# Mutating a nanobody against a Devosia heme oxygenase

## The starting design

The target was a heme oxygenase from an unclassified Devosia, and the binder was a nanobody.

Target sequence: MTDLNLRSALRARTTQSHEELDRAVGHFADLATYGKFTRDTYLFRRAVEASFVTAPAGWEIDPIAALTAQDLADLELDVPSSTDVAPAITTPAQRLGVAYVLEGSSLGARMLVREALKLGLREDFGARHLARQAGDHERWRRFMAELDATSASHDEVIAAAEATFRFALSIYAKAAHERA

Starting nanobody: QVQLQESGGGLVQAGGSLRLSCAASGRIDRFIIVGWFRQAPGKEREFVATIFRRGDRTYYTDSVKGRFTISRDNAKNTVYLQMNSLKPDDTAVYYCAAVTSLGIRLTDPEDYQYWGQGTQVTVSS

Co-folded model of the target and the binder:
Amino acid sequence: MTDLNLRSALRARTTQSHEELDRAVGHFADLATYGKFTRDTYLFRRAVEASFVTAPAGWEIDPIAALTAQDLADLELDVPSSTDVAPAITTPAQRLGVAYVLEGSSLGARMLVREALKLGLREDFGARHLARQAGDHERWRRFMAELDATSASHDEVIAAAEATFRFALSIYAKAAHERA
Amino acid sequence: QVQLQESGGGLVQAGGSLRLSCAASGRIDRFIIVGWFRQAPGKEREFVATIFRRGDRTYYTDSVKGRFTISRDNAKNTVYLQMNSLKPDDTAVYYCAAVTSLGIRLTDPEDYQYWGQGTQVTVSS
């Protein structure tokens, strides 16, 4: 038996990219490192969320870019502008692949919100975007059910997830080099 | 070298008010964050409130939220802590502290660079 269900195949094909992204994000030593992470998160989410506006119908993501901008303002950081363009979403399979990356990153938010709280931030001051992602405990389970039920091309879903991880790395990994 | 000096402490009845001042010898607006900490007898120095330079954004520890107000007057080189509805548990030495960068944890006194000498606040029952 060489075939895996879609979510097992996604995990197998994207584990290395996820680990690279986790290393690029790192841990929050202080408000400056958190501020950089929050700026990169804004850039990533603004671009990717824009791709969903014109995408075919499907899984509804929970946008956080506006909350991330509010968190930057709390820290007296400028909300950046950028010409970064996320991968396009023109098929239902692509929508699922991009959503996989966003929903997977929300699982990490529970740990990250705790790290932000250790800096003195709060779920209503500086850490709104993390609290929002951490707050829906059932969202990942519902998304996994969506992956299990889809008839979308598995290869196309996986390719979209991989492209989205590459896009994320182009934003967060650049920040990690500047911190070193 | 910038120095910070607190004033306005004293003895007050429970339910009363005091206004603390933190004056800087240099420009107060060079600090991105100015805050107040306090130390009660036998306890560790604890965070009370901060004010950010831009936007007058403020943050308070839960026990003082709604009763204390931090404000900044750059023309007078001073940050204020207005303390209303004072309780005996507010009795402490109050310290002004400041930093010029975001390389800090907001509520951790160990991370603050500039400190005043402290002013005593005593709230009688």

Residues are numbered sequentially along each chain, not by an antibody scheme. All structures and mutational effects came from computation rather than experiment.

The nanobody sat on the target through two loops. In CDR2, Phe52 lay against target Leu75, Glu76 and Phe125, while the backbones of Arg53 and Arg54 hydrogen-bonded to that glutamate. Arg57 formed a salt bridge with target Asp74, and Tyr59 bonded to the backbone of target Gly120. CDR3 paired main chain with main chain: Leu102 with target Leu31 and Ala32, Ile104 with target Leu31, and Leu106 with target Leu119.

Each design was made from, and compared with, the best nanobody so far, called the reference.

## Aspartate in place of Ile104

Aspartate in place of Ile104 in CDR3 was predicted to diminish binding sharply and was discarded. The isoleucine had shared a backbone hydrogen bond with target Leu31, whereas the mutant could not be placed reliably. Aspartate offers the same backbone, so the cost may have come from bringing a charge near a nonpolar residue.

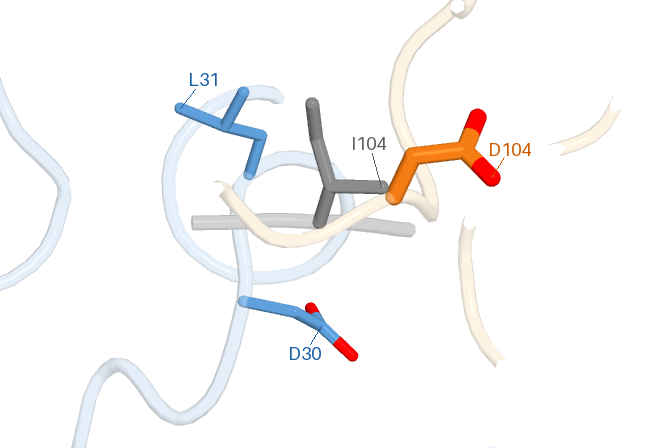
Aspartate in place of Ile104 near target Asp30 and Leu31, with the old side chain gray, the new one orange and target residues blue. In every panel, a dashed line is a polar contact in that particular model; only those that persist from model to model count as bonds in the text.

## Isoleucine in place of Leu102

With isoleucine in place of Leu102, the design greatly underperformed the reference in silico. Besides making its backbone bonds, this CDR3 leucine had rested against target Leu31, Ala32 and Leu77. Isoleucine is equally hydrophobic but branches closer to the backbone. No dependable complex emerged, leaving the cause unclear.

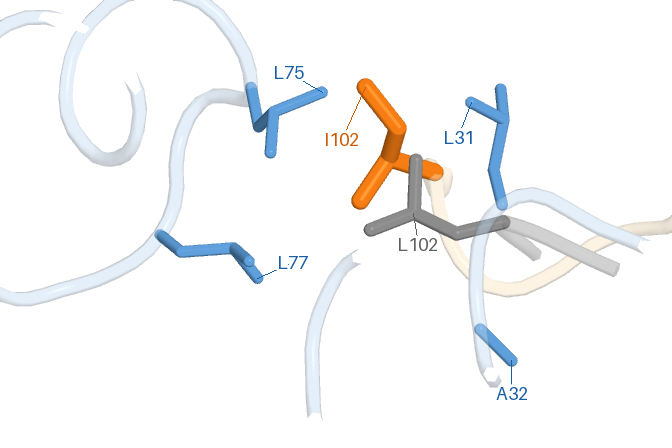
Isoleucine in place of Leu102, beside target Leu31, Ala32, Leu75 and Leu77.

## Glutamate in place of Arg57

Glutamate in place of Arg57 in CDR2 was strongly disfavored by the calculation. Arginine had paired with target Asp74 and hydrogen-bonded to the backbone of target Ala73. The mutant's placement was uncertain, but reversing the charge plausibly turned attraction into repulsion on this acidic stretch.

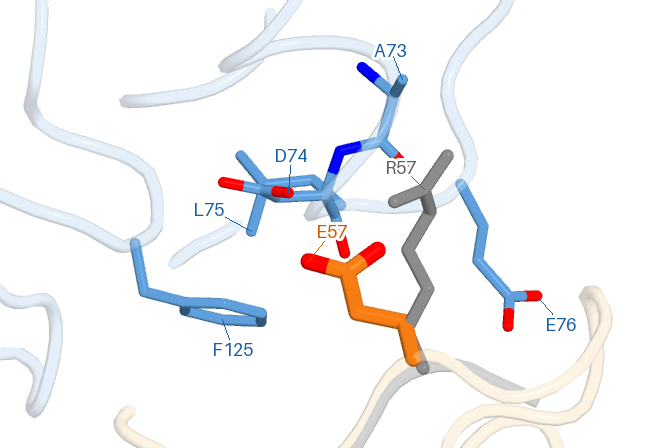
Glutamate in place of Arg57, overlaid on the earlier pose near target Ala73, Asp74 and Glu76.

## Aspartate in place of Leu102

Predicted affinity fell steeply with aspartate in place of Leu102. The leucine had occupied a nonpolar patch formed by target Leu31, Ala32 and Leu77, and the mutant found no convincing fit. A carboxylate there would probably lose water without gaining a partner.

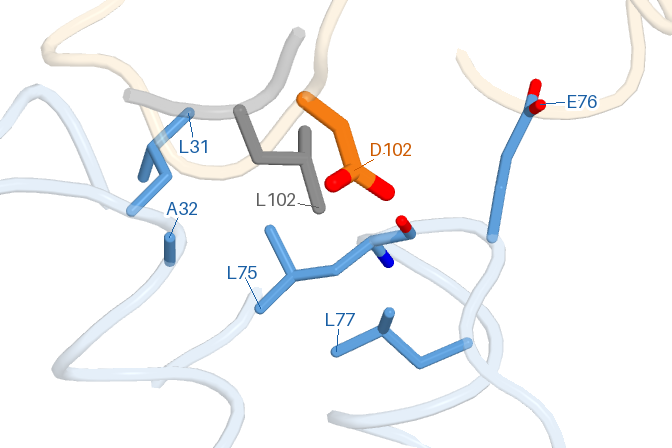
Aspartate in place of Leu102, overlaid on the earlier pose near target Leu31, Ala32 and Leu77.

## Lysine in place of Leu102

Lysine in place of Leu102 was predicted to be highly deleterious. Its contacts could not be assigned with confidence. Since both charges fared poorly, the patch around target Leu31 seemed to prefer a nonpolar side chain.

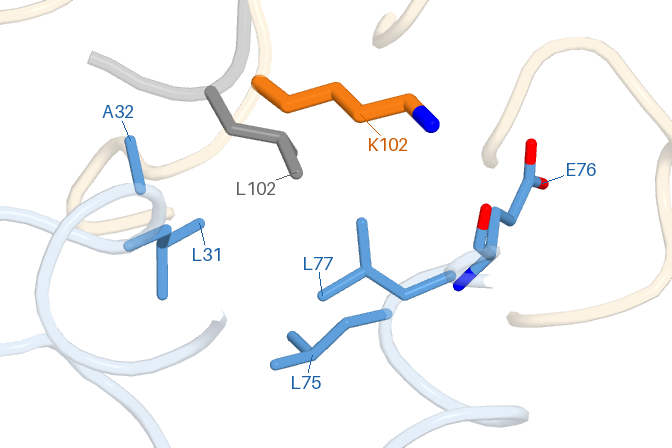
Lysine in place of Leu102, overlaid on the earlier pose near target Leu31, Ala32 and Leu77.

## Phenylalanine in place of Leu106

Phenylalanine in place of Leu106 underperformed in silico, so the starting design remained the reference. This CDR3 leucine had touched target Leu31 while its backbone bonded to target Leu119. A larger, rigid ring may have been hard to accommodate, although the mutant's geometry was too uncertain to confirm this.

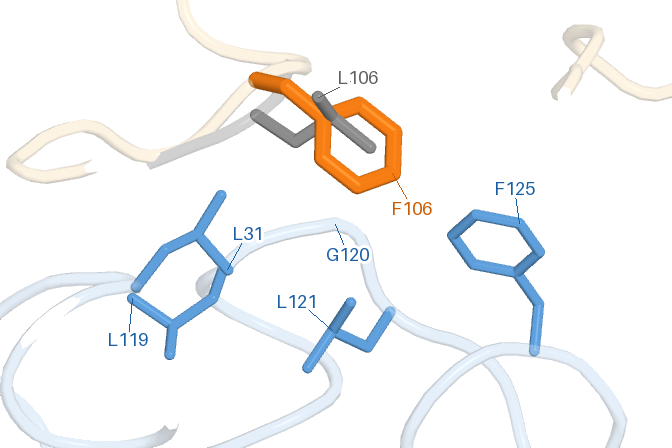
Phenylalanine in place of Leu106, among target Leu31, Leu119, Leu121 and Phe125.

## Glutamate in place of Gly103

With glutamate in place of Gly103, predicted affinity rose greatly, and this design became the reference. Both residues only grazed target Asp30 and Ala32. Elsewhere, binder Arg57 gained contact with target Glu76, and binder Arg54 lost its bond to that residue's backbone. These contacts did not explain the gain. Replacing a flexible glycine may have steadied CDR3.

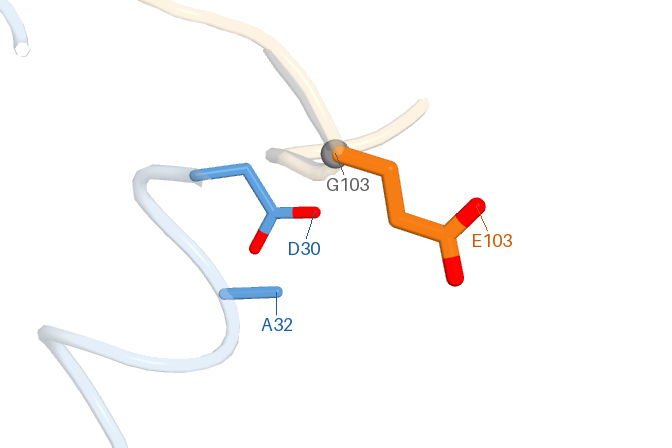
Glutamate in place of Gly103, near target Asp30 and Ala32.

## Glycine in place of Asp56

Glycine in place of Asp56 was predicted to boost binding and was carried forward with Glu103. The aspartate had hardly reached target Glu76, whereas the glycine backbone hydrogen-bonded to it. Binder Arg54 regained its bond to the Glu76 backbone, though binder Arg57 let go of target Ala73. Removing a negative charge and freeing the backbone probably helped CDR2 close around the glutamate.

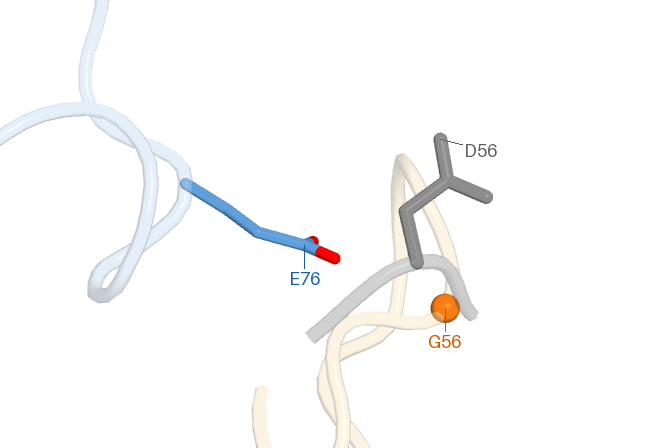
Glycine in place of Asp56, beside target Glu76.

## Tyrosine in place of Phe52

Tyrosine in place of Phe52 was heavily disfavored by the calculation. In the reference, this CDR2 ring lay against target Leu75 and Glu76, but the mutant gave no trustworthy arrangement. Tyrosine adds only a hydroxyl, which may have lacked room or a bonding partner.

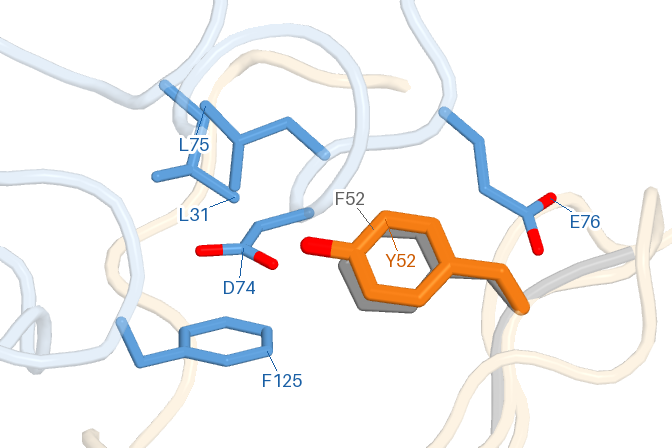
Tyrosine in place of Phe52, overlaid on the earlier pose near target Leu75, Glu76 and Phe125.

## Arginine in place of Phe52

Arginine in place of Phe52 caused a large fall in predicted affinity. A flexible, charged chain replaced the ring that had covered target Leu75 and Glu76, and the binding mode became uncertain. Nearby acidic residues apparently could not compensate for the lost ring.

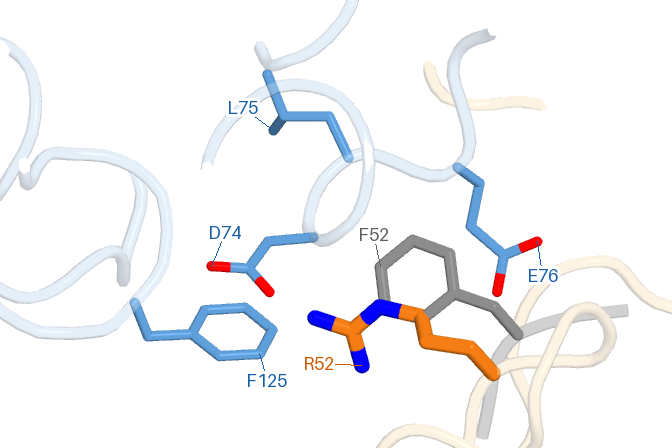
Arginine in place of Phe52, near target Asp74, Leu75, Glu76 and Phe125.

## Tryptophan in place of Phe52

The design with tryptophan in place of Phe52 underperformed by a wide margin in silico, so phenylalanine stayed. Tryptophan kept the contacts with target Leu75 and Glu76 and also reached target Leu31 and Phe125. Binder Arg53 gained a salt bridge to target Glu76, and binder Leu106 met target Gly120.

However, the backbones of binder Gly55 and Gly56 lost their hydrogen bonds to target Glu76, and binder Arg54 lost its bond to that residue's backbone. The bulkier ring seemed to buy extra contact at the expense of a more valuable polar network.

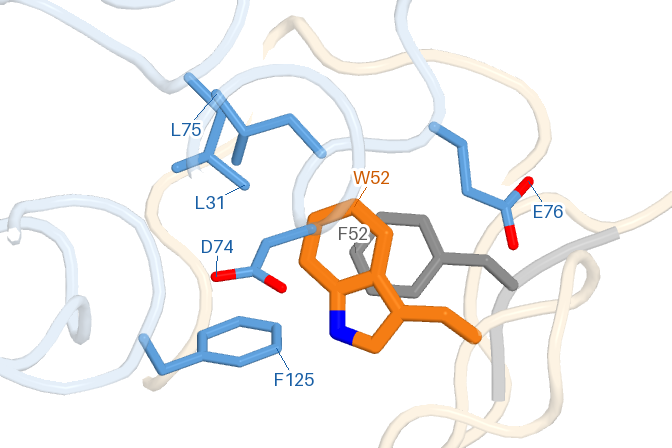
Tryptophan in place of Phe52, among target Leu31, Leu75, Glu76 and Phe125.

## Arginine in place of Gly55

Arginine in place of Gly55 in CDR2 was predicted to be beneficial and joined Gly56 and Glu103 in the reference. The backbone bond to target Glu76 persisted, and no new contact accounted for the improvement. Longer-range attraction to target Glu76 and Asp78 was one possible reason.

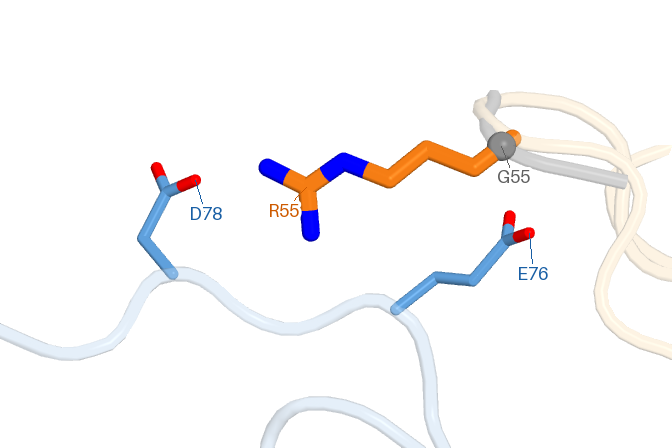
Arginine in place of Gly55, near target Glu76 and Asp78.

## Lysine in place of Glu103

Lysine in place of Glu103 was predicted to be neutral, and glutamate was retained. The glutamate by now leaned on target Asp30, and lysine did the same. That opposite charges performed alike beside an aspartate suggested that having a side chain here mattered more than its charge.

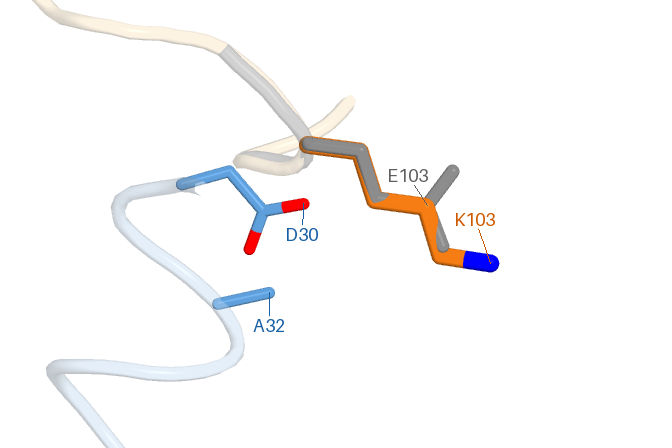
Lysine in place of Glu103, near target Asp30 and Ala32.

## Aspartate in place of Arg105

Aspartate in place of Arg105 in CDR3 was predicted to diminish binding severely. Both residues lay against target Leu119, so the contacts offered no explanation. The shorter, oppositely charged side chain may have upset the loop's conformation or its electrostatic balance.

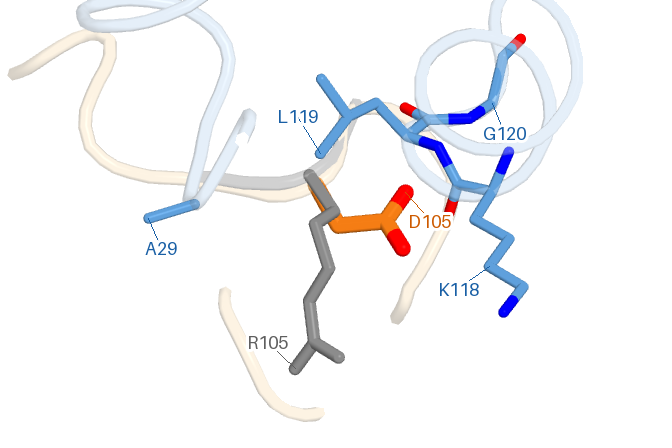
Aspartate in place of Arg105, near target Ala29, Lys118, Leu119 and Gly120.

## Isoleucine in place of Leu102, revisited

Isoleucine in place of Leu102 now left predicted affinity essentially unchanged, and leucine was kept. Isoleucine preserved the backbone bonds and close contact with target Leu31 and Ala32, although binder Ile104 no longer nestled against Leu31. The same mutation had been very costly in the starting design. Perhaps the intervening mutations had made the interface more tolerant of a change in shape.

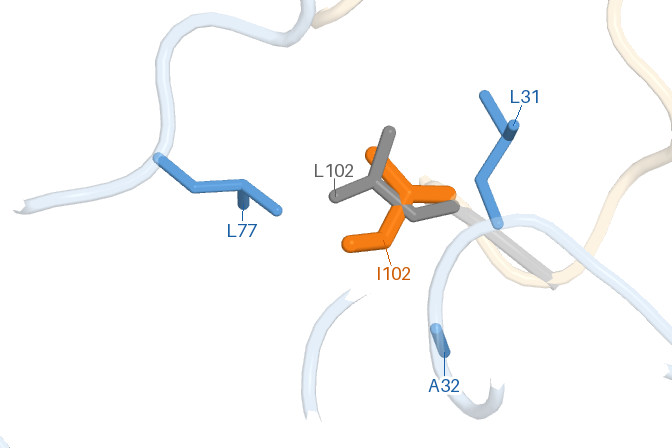
Isoleucine in place of Leu102, beside target Leu31, Ala32 and Leu77.

## Arginine in place of Phe52, revisited

Arginine in place of Phe52, this time alongside Arg55, was again strongly disfavored by the calculation. Like phenylalanine, it contacted target Leu75 and Glu76, and it added a hydrogen bond to the Leu75 backbone. That bond was apparently a poor substitute for a flat, nonpolar ring of suitable size.

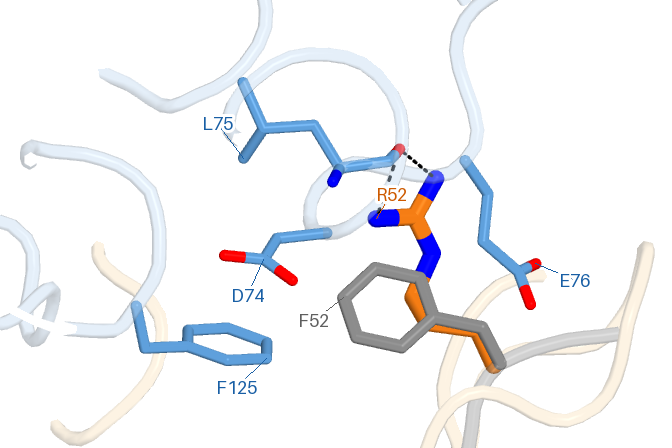
Arginine in place of Phe52, with target Asp74, Leu75, Glu76 and Phe125.

## The final design

The best design carried arginine in place of Gly55, glycine in place of Asp56 and glutamate in place of Gly103. It far outperformed the starting nanobody in silico, and its interface was predicted with confidence.

Final nanobody: QVQLQESGGGLVQAGGSLRLSCAASGRIDRFIIVGWFRQAPGKEREFVATIFRRRGRTYYTDSVKGRFTISRDNAKNTVYLQMNSLKPDDTAVYYCAAVTSLEIRLTDPEDYQYWGQGTQVTVSS

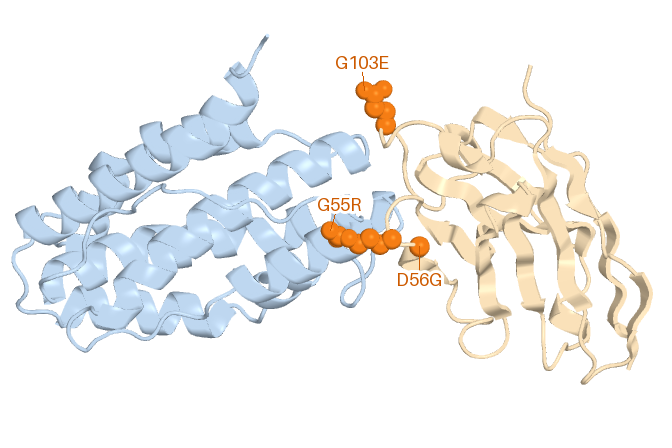
The final complex, with the target pale blue, the binder pale orange and side chains that differ from the start as orange spheres.

## What this target wants from a binder

The predictions favored a CDR2 that cradled target Glu76 with backbone hydrogen bonds from binder positions 54 through 57. Glycine was preferred to aspartate at 56, and positive charge suited the acidic surroundings: Arg55 was beneficial, while Arg54 and Arg57 formed salt bridges with target Asp78 and Asp74, respectively. At binder position 52, phenylalanine was much preferred to tyrosine, tryptophan or arginine. Binder Tyr59 and Asp62 engaged target Arg122 in the final model but were never varied.

In CDR3, the predictions favored backbone pairing with target Leu31, Ala32 and Leu119, supported by aliphatic side chains: leucine at 102 (with isoleucine tolerated only in the later design), isoleucine at 104 and leucine at 106. Position 103 did better with glutamate than glycine, and lysine served about as well.

The calculation argued against either charge at binder position 102, acidic residues at 57, 104 or 105, and phenylalanine at 106. Extra contacts were no guarantee of higher predicted affinity, especially when the hydrogen bonds around target Glu76 were disturbed.